User: A methionine on a helix, with a valine and several aspartates nearby, marks this site on a GK1464-like domain-containing protein from Bacillaceae.

The target is: MNNLSREQLINEIQDSFVTLMDQYDIDEIGIFEEEGQENQYYLGYTVRKDGKAYMIHHPYQKNRQGELTPLSDEWTVETDEPDLEDKRGYDNLDEVFNELL

The starting nanobody is: QVQLVESGGGLVQAGGSLRLSCAASGFTGELRIVAWFRRAPGKEREFVAAIKRKGGRTFYTDSVKGRFTISRDHAKNTVSLQMNSLRPEDTAVYYCATVDHSTKEVYWGQGTRVTVSA

Computed backbone of the complex, before any changes:
Amino acid sequence: MNNLSREQLINEIQDSFVTLMDQYDIDEIGIFEEEGQENQYYLGYTVRKDGKAYMIHHPYQKNRQGELTPLSDEWTVETDEPDLEDKRGYDNLDEVFNELL
Amino acid sequence: QVQLVESGGGLVQAGGSLRLSCAASGFTGELRIVAWFRRAPGKEREFVAAIKRKGGRTFYTDSVKGRFTISRDHAKNTVSLQMNSLRPEDTAVYYCATVDHSTKEVYWGQGTRVTVSA
């Protein structure tokens, strides 16, 4: 089982920015990071498209050393938009971006 | 032979300005996107700014908005990062990057060092 540092995961997310901006019509992109209960941790993307904001994230478990292990391969999309619902169950990041765009 | 080369780094006092350049060679035509990243000592690499060929749209991380300007020089096939109102926390090695649209391979330059003294 490969444990990952927060720094390594943030670097991987940021390294993907140029590819995602090239491939999809995204207005803004940034890091999403949030601690959850019981040593759960969420990492991913903040994205703005057509005036709407989305938080796209993947769940991790944090161990005693602060290392992160993926809890699932599933992505979740949250939104602040009043007429849109949060969605989960995406198998990969391309499914997320293809639905948003 | 695809290559990106950064230049323009140096030592500057806080409040000063620097202009970085990213020269591309071996690519067919203008790059679809060029991004700047930076890595401060002991820190993770972070996104700074990007410019897309189509529409000239620019992107900036929040900490540099209003201070940095990314631009493209079509004649020289270069992308520049004008850095104004520099702060000590801007001290880092700055890298430019692009992606091959068809292979999704990311290309990185070797970096140029920026040091901002108090």
């Amino acid at each position: 089982m490969n444990n990952l540092s927060r720094e390594q995961l943030i670097n991987e997310i940021q390294d993907s920015f140029v590819t995602l901006m090239d491939q999809y019509d995204i207005d803004e992109i940034g890091i999403f990071e949030e601690e959850g209960q019981e040593n759960q941790y969420y990492l991913g993307y903040t994205v703005r498209k057509d005036g709407k904001a989305y938080m796209i994230h993947h769940p991790y478990q944090k161990n005693r050393q602060g290392e992160l292990t993926p809890l699932s391969d599933e992505w979740t999309v949250e939104t602040d938009e009043p007429d849109l619902e949060d969605k989960r169950g995406y198998d990969n990041l391309d499914e997320v971006f293809n639905e948003l765009l | 032979q695809v290559q990106l080369v950064e230049s323009g780094g140096g030592l500057v006092q806080a409040g000063g300005s620097l202009r970085l350049s990213c020269a591309a060679s071996g690519f067919t035509g203008e790059l679809r996107i060029v991004a700047w990243f930076r890595r401060a000592p002991g820190k993770e690499r972070e996104f700074v700014a990007a410019i897309k060929r189509k529409g000239g749209r620019t992107f900036y991380t929040d900490s540099v908005k209003g201070r940095f300007t990314i631009s493209r020089d079509h004649a020289k096939n270069t992308v520049s990062l004008q850095m104004n109102s520099l702060r000590p926390e801007d001290t880092a090695v700055y890298y430019c990057a692009t992606v091959d649209h068809s292979t999704k391979e990311v290309y990185w330059g070797q970096g140029t060092r920026v040091t901002v003294s108090a």

Numbering is sequential along each chain, not by an antibody scheme. How do the variants compare?

Model: Each step is compared with the incumbent, the best design so far. All structures and binding effects come from computation rather than measurement. Residues belong to the binder unless labelled as the target's.

User: G29 in CDR1 and D100 in CDR3 have no lasting target contact. How does G29L+D100E affect binding?

Model: Predicted binding improves, making this the incumbent. Neither new residue holds a contact, but the pose shifts and framework F37 gains target V18. The effect seems indirect and cannot be assigned to either replacement.

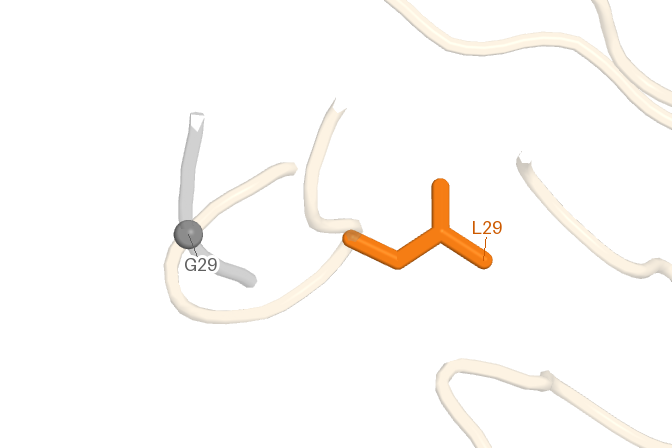
G29L, with the old binder overlaid on the new pose, shows the old side chain gray and the new orange, while target residues, blue in close-ups, are too distant to appear. Here and below, any dashes link polar atoms that lie close in one sampled model; a bond that most other predictions lack is treated as absent in the text.

User: K52 in CDR2 forms salt bridges with target D25 and D27 and hydrogen-bonds to the target's I26 backbone. A97 in CDR3 grazes target V18. Does binding survive K52S+A97I intact?

Model: No, it is predicted to weaken. I97 rests against target V18, but S52 loses contact and the pose shifts. Removing a positive charge beside the aspartates probably contributes.

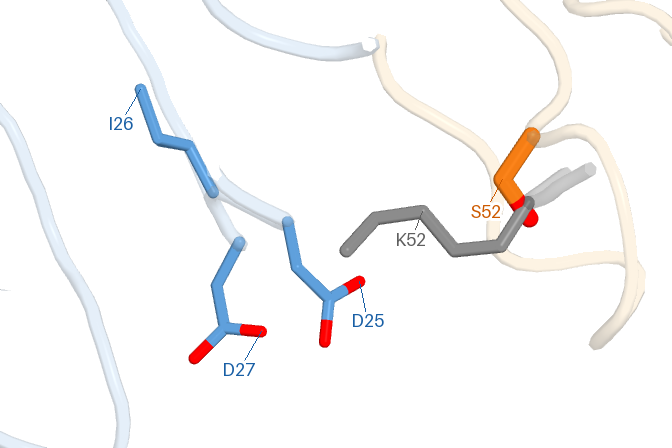
K52S is shown with target D25, I26 and D27.

User: A50 in CDR2 brushes target M21, and K104 in CDR3 lies against target T19. Would A50R+K104R be a gain or a loss?

Model: Neither, as modelled, so the incumbent stays. R50 reaches the target's M21, D27 and I26 backbone, and R104 bonds to its D22 and T19 backbone. However, K52 loses target I26 and D27, so R50 may simply take over existing interactions.

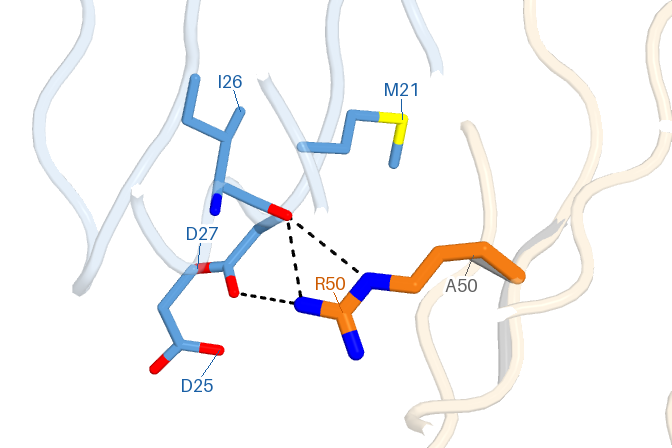
A50R is shown with target M21, D25, I26 and D27.

User: T98 in CDR3 only skims target V18. Characterise the effect of T98Y.

Model: Predicted binding suffers badly, and no reliable pose emerges. The ring may be too bulky for the base of this loop.

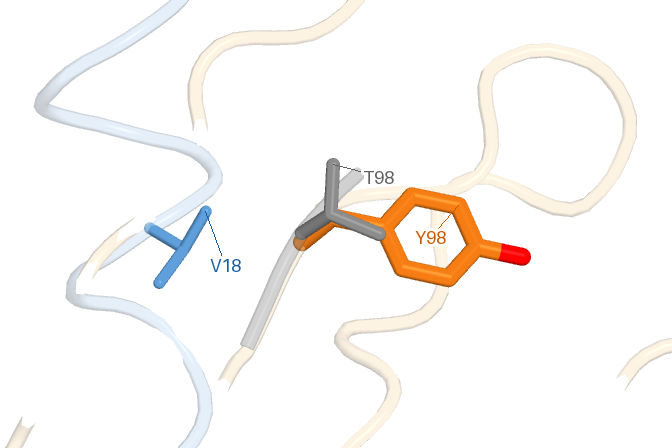
T98Y is overlaid on the earlier pose beside target V18.

User: K104 rests on target T19. Does binding survive K104S?

Model: No, it weakens sharply in the prediction. S104 scarcely reaches target T19 and Q23, suggesting that shortening this side chain is costly when nothing compensates.

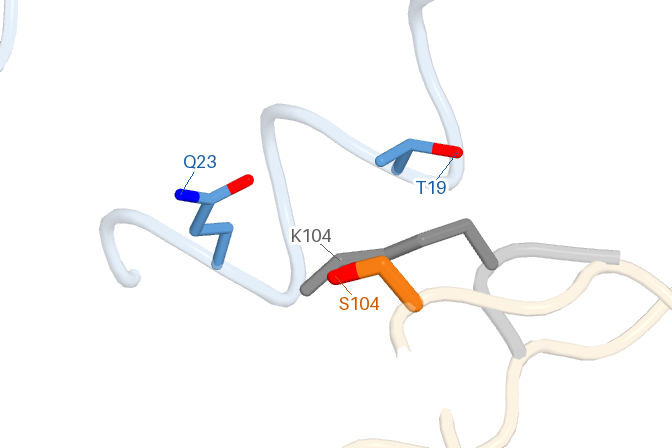
K104S is shown with target T19 and Q23.

User: A50 just reaches target M21. Would A50W be a gain or a loss?

Model: A large predicted loss, with no dependable pose. A rigid indole probably cannot fit where flexible arginine can.

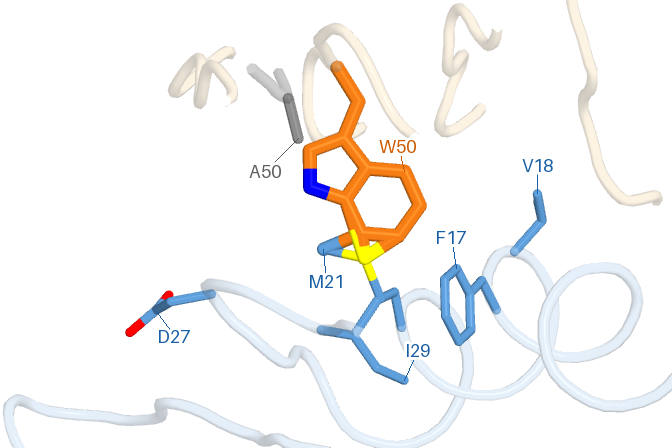
A50W is shown with target F17, V18, M21, D27 and I29.

User: H101 in CDR3 hydrogen-bonds to target D22. What does H101K do?

Model: Computed binding suffers greatly, and the pose is uncertain. Histidine's shape may matter more here than a positive charge.

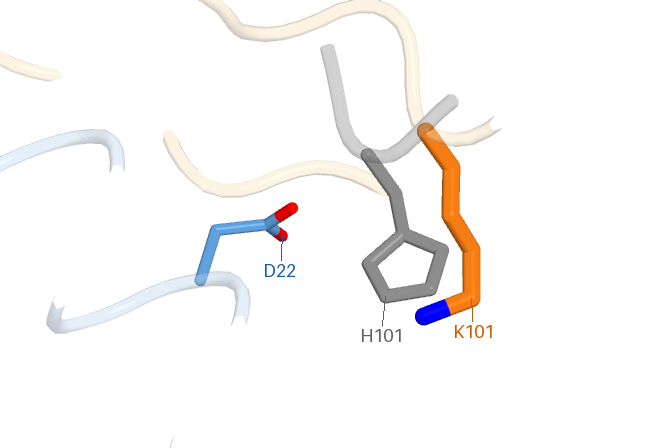
H101K is shown with target D22.

User: F59 in CDR2 lies against target D27, and A97 grazes target V18. Does binding withstand F59V+A97R?

Model: No, it is expected to weaken severely, and no trustworthy pose appears. Arginine may be too large and polar beside the target's valine, though either replacement could be responsible.

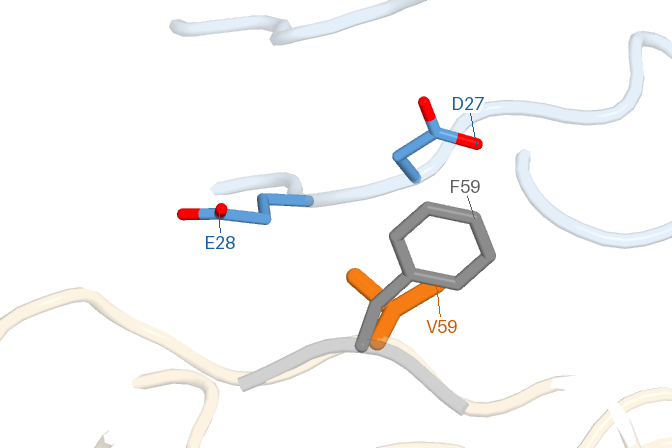
F59V is overlaid on the earlier pose beside target D27 and E28.

User: With F59 still against target D27, would F59K be a gain or a loss?

Model: A predicted gain, and it is carried forward. K59 keeps the packing and adds a salt bridge to target D27, although K52 loses its own. Lysine plausibly suits this acidic edge better than a neutral ring. A97 and V106 also settle onto target V18.

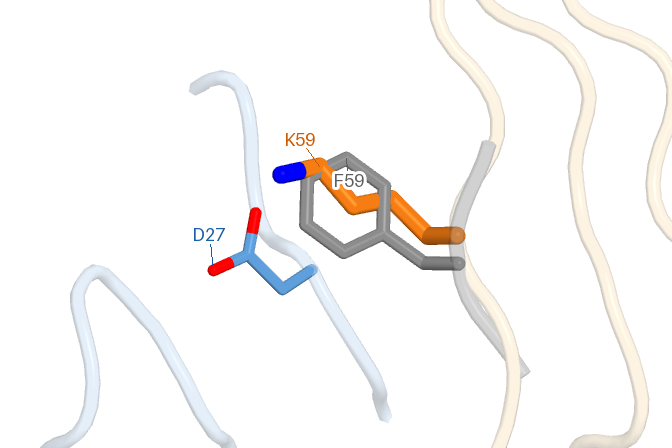
F59K is shown with target D27.

User: A50 still only brushes target M21. Characterise A50Y.

Model: Modelled binding suffers heavily. Y50 meets the target's M21 and hydrogen-bonds to its I26 backbone, but K52 loses that bond and A97 leaves target V18. As with tryptophan, a rigid ring seems to disturb the surrounding fit.

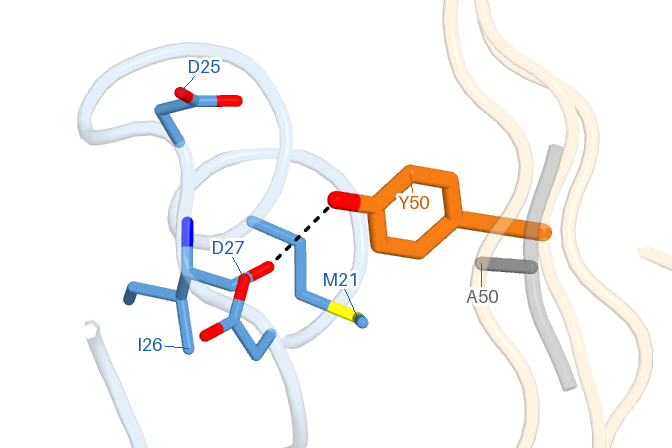
A50Y is shown with target M21, D25, I26 and D27.

User: I33 in CDR1 contacts target M21 and D22, K59 pairs with target D27, and K104 now skims target T19 and Q23. Does binding survive I33L+K59N+K104R intact?

Model: Yes, it is predicted to improve, and all three enter the incumbent. L33 adds target V18, while R104 lies on target T19 and hydrogen-bonds to target Q23. N59 stays against target D27, whose salt bridges now come from K52 and R57. Fuller coverage of the helix may explain the gain, but no replacement is isolated.

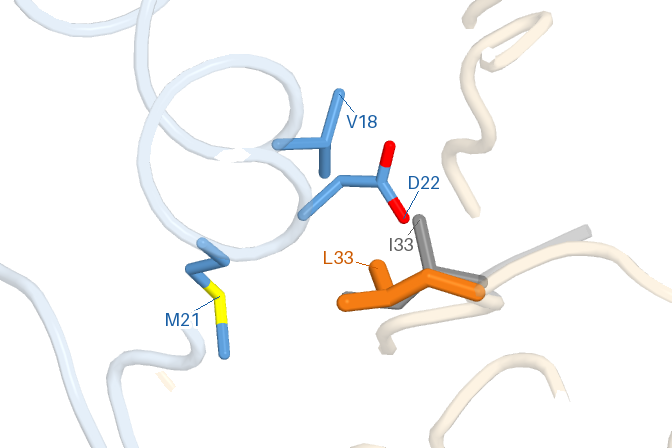
I33L is shown with target V18, M21 and D22.

User: A35 in CDR1 grazes target V18, and A97 sits against it. Is A35I+A97I a gain or a loss?

Model: A large computed loss. Both isoleucines contact target V18, and I35 adds target M21, but L33 and F37 lose that valine. The extra bulk probably crowds them out.

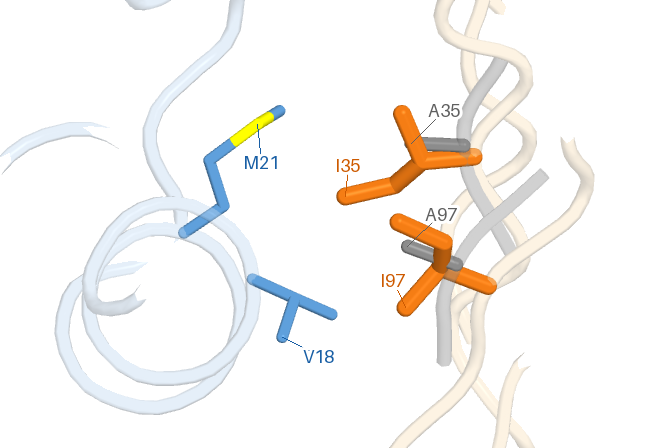
A35I+A97I is shown with target V18 and M21.

User: L33 covers target V18, M21 and D22, while R57 in CDR2 pairs with target D25 and D27. What is the effect of L33I+R57W?

Model: Predicted binding suffers greatly. I33 gives up target V18, and W57 finds no stable partner. Lost packing and lost charge pairing may both count.

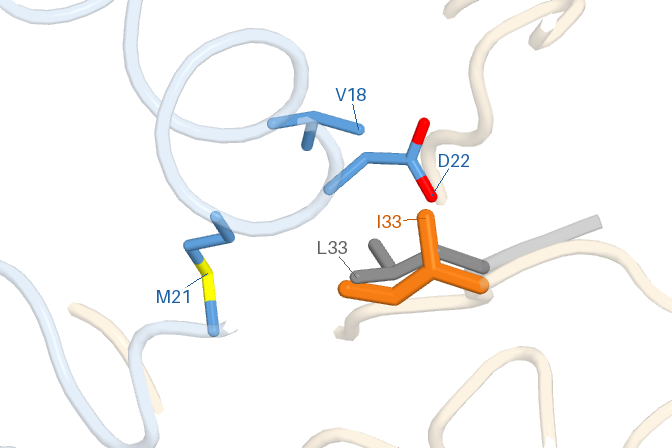
L33I is shown with target V18, M21 and D22.

User: V99 in CDR3 touches target V18 and D22, and R104 engages target T19 and Q23. Does binding survive V99Y+R104V?

Model: Yes, essentially intact in the prediction, so the incumbent stays. Y99 extends to target T19 as V104 nearly lets go, so one replacement may offset the other.

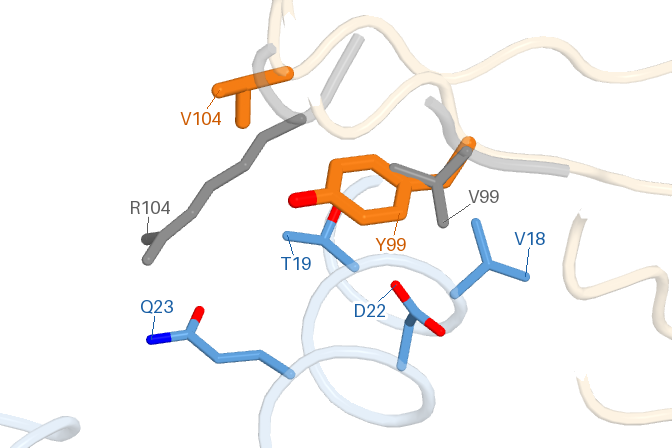
V99Y+R104V is shown with target V18, T19, D22 and Q23.

User: L33 and V99 share target V18 and D22, L33 also meets target M21, and A35 skims target V18. Would L33Y+A35L+V99M be a gain or a loss?

Model: A large predicted loss, without a credible pose. Enlarging all three side chains may overfill the space against the helix.

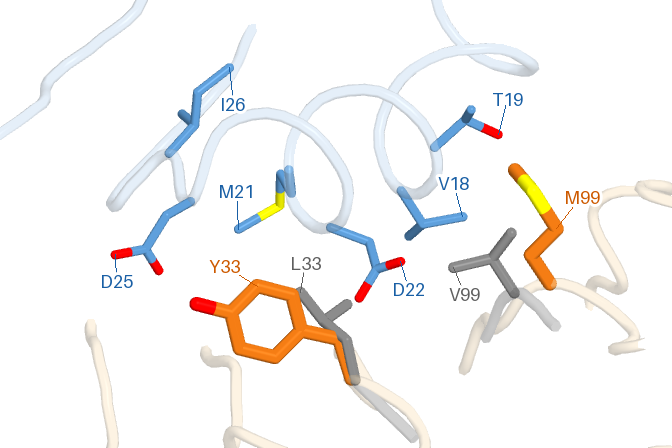
L33Y and V99M are overlaid on the earlier pose near target V18, T19, M21 and D22.

User: Characterise L33W alone, replacing the leucine on target V18, M21 and D22.

Model: Modelled binding suffers badly. W33 keeps target V18 and M21 but loses the aspartate, and R57 loses its salt bridge to target D27. The position appears to have little room for a large ring.

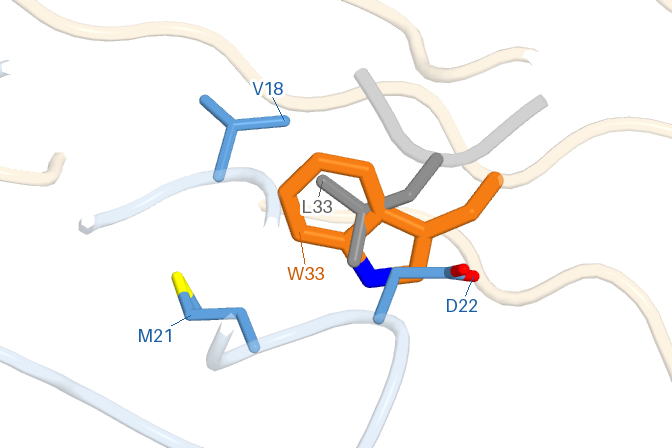
L33W is shown with target V18, M21 and D22.

User: R53 in CDR2 forms a salt bridge with target D22, and N59 rests on target D27. Does binding hold with R53H+N59I?

Model: No, it is predicted to weaken steeply. I59 contacts target M21 and D27, but H53 keeps no partner. The lost salt bridge is a likely contributor, though not tested separately.

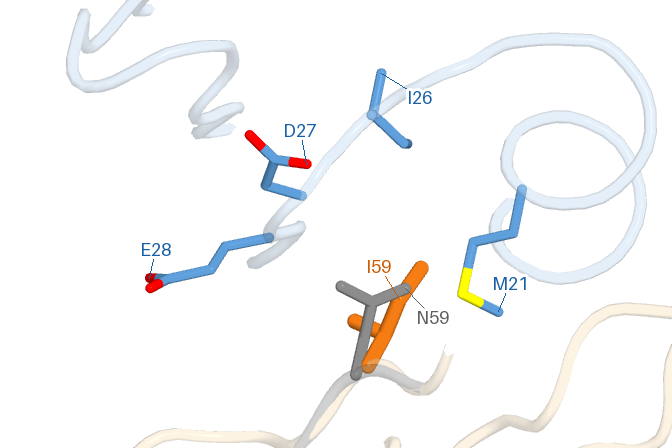
N59I is shown with target M21, I26, D27 and E28, the old binder overlaid on the new pose.

User: N59 meets target D27, and V106 in CDR3 meets target V18. Is N59D+V106I a gain or a loss?

Model: A large loss, as computed. D59 puts a negative charge against target D27, while I106 leaves target V18 and only brushes target D15 and T19. Repulsion and poorer packing are both plausible causes.

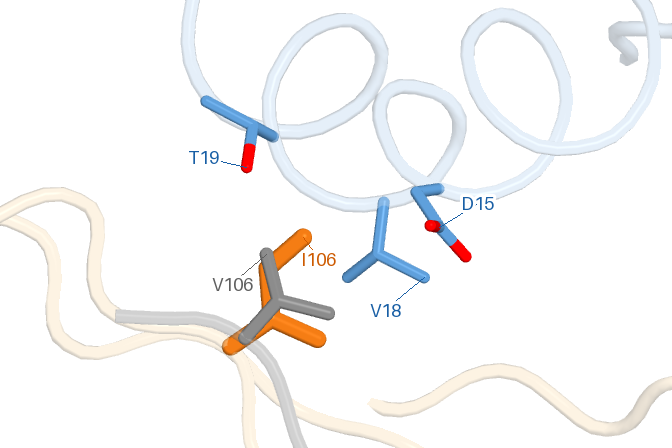
V106I is shown with target D15, V18 and T19.

User: L33, A97 and V106 all contact target V18, with L33 also on target M21 and D22. How does L33Y+A97V+V106F affect binding?

Model: Predicted binding suffers severely. There is no reliable pose to inspect, but crowding around target V18 is a reasonable inference.

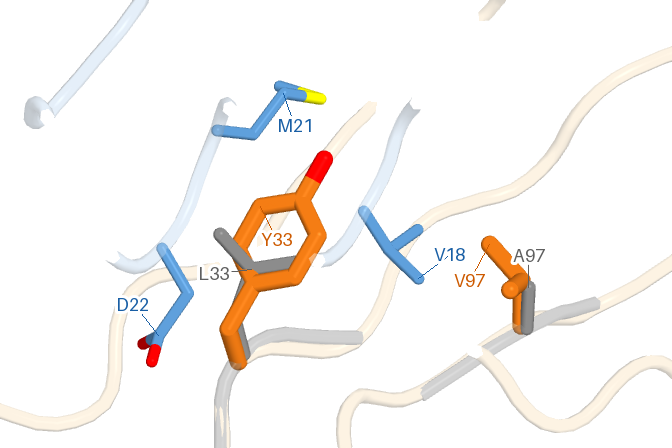
L33Y and A97V are overlaid on the earlier pose beside target V18, M21 and D22.

User: Which design ranks highest, and what does this target want?

Model: The best of the series carries G29L+I33L+F59N+D100E+K104R. It is predicted to bind far better than the start, with a confidently modelled interface.

Its sequence is: QVQLVESGGGLVQAGGSLRLSCAASGFTLELRLVAWFRRAPGKEREFVAAIKRKGGRTNYTDSVKGRFTISRDHAKNTVSLQMNSLRPEDTAVYYCATVEHSTREVYWGQGTRVTVSA

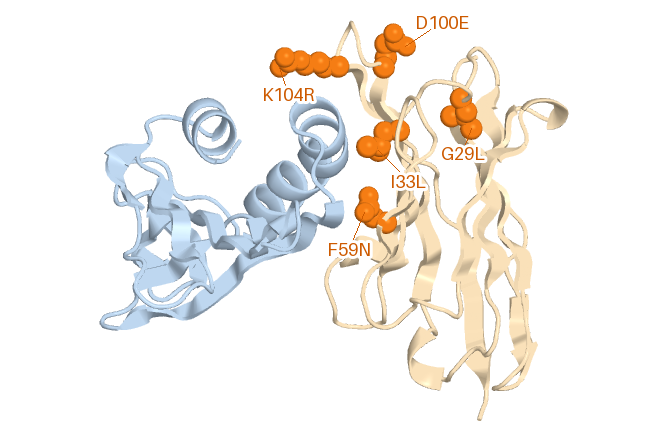
The final complex shows the target pale blue, the binder pale orange and the side chains that differ from the start as orange spheres.

The predictions favor compact nonpolar side chains around target V18: L33, A97, V99 and V106. Framework aromatics extend this surface, F37 over target F17, V18 and I29, and F47 over target M21.

Along the acidic edge they favor positive charge, with K52 and R57 facing target D25 and D27, and R53 joining the hydrogen-bonding H101 at target D22. Position 59 accepts lysine or, in combination, asparagine. A long R104 reaches target T19 and Q23, and framework E44 pairs with target R6.

They disfavor large rings at binder positions 33, 50 and 98, lysine at 101 and serine at 104. Combined replacements also suggest avoiding extra bulk at 35, 97 and 106, an acid at 59, and the loss of positive charge at 52, 53 or 57. Added contacts seem to help little when they displace the ones already there.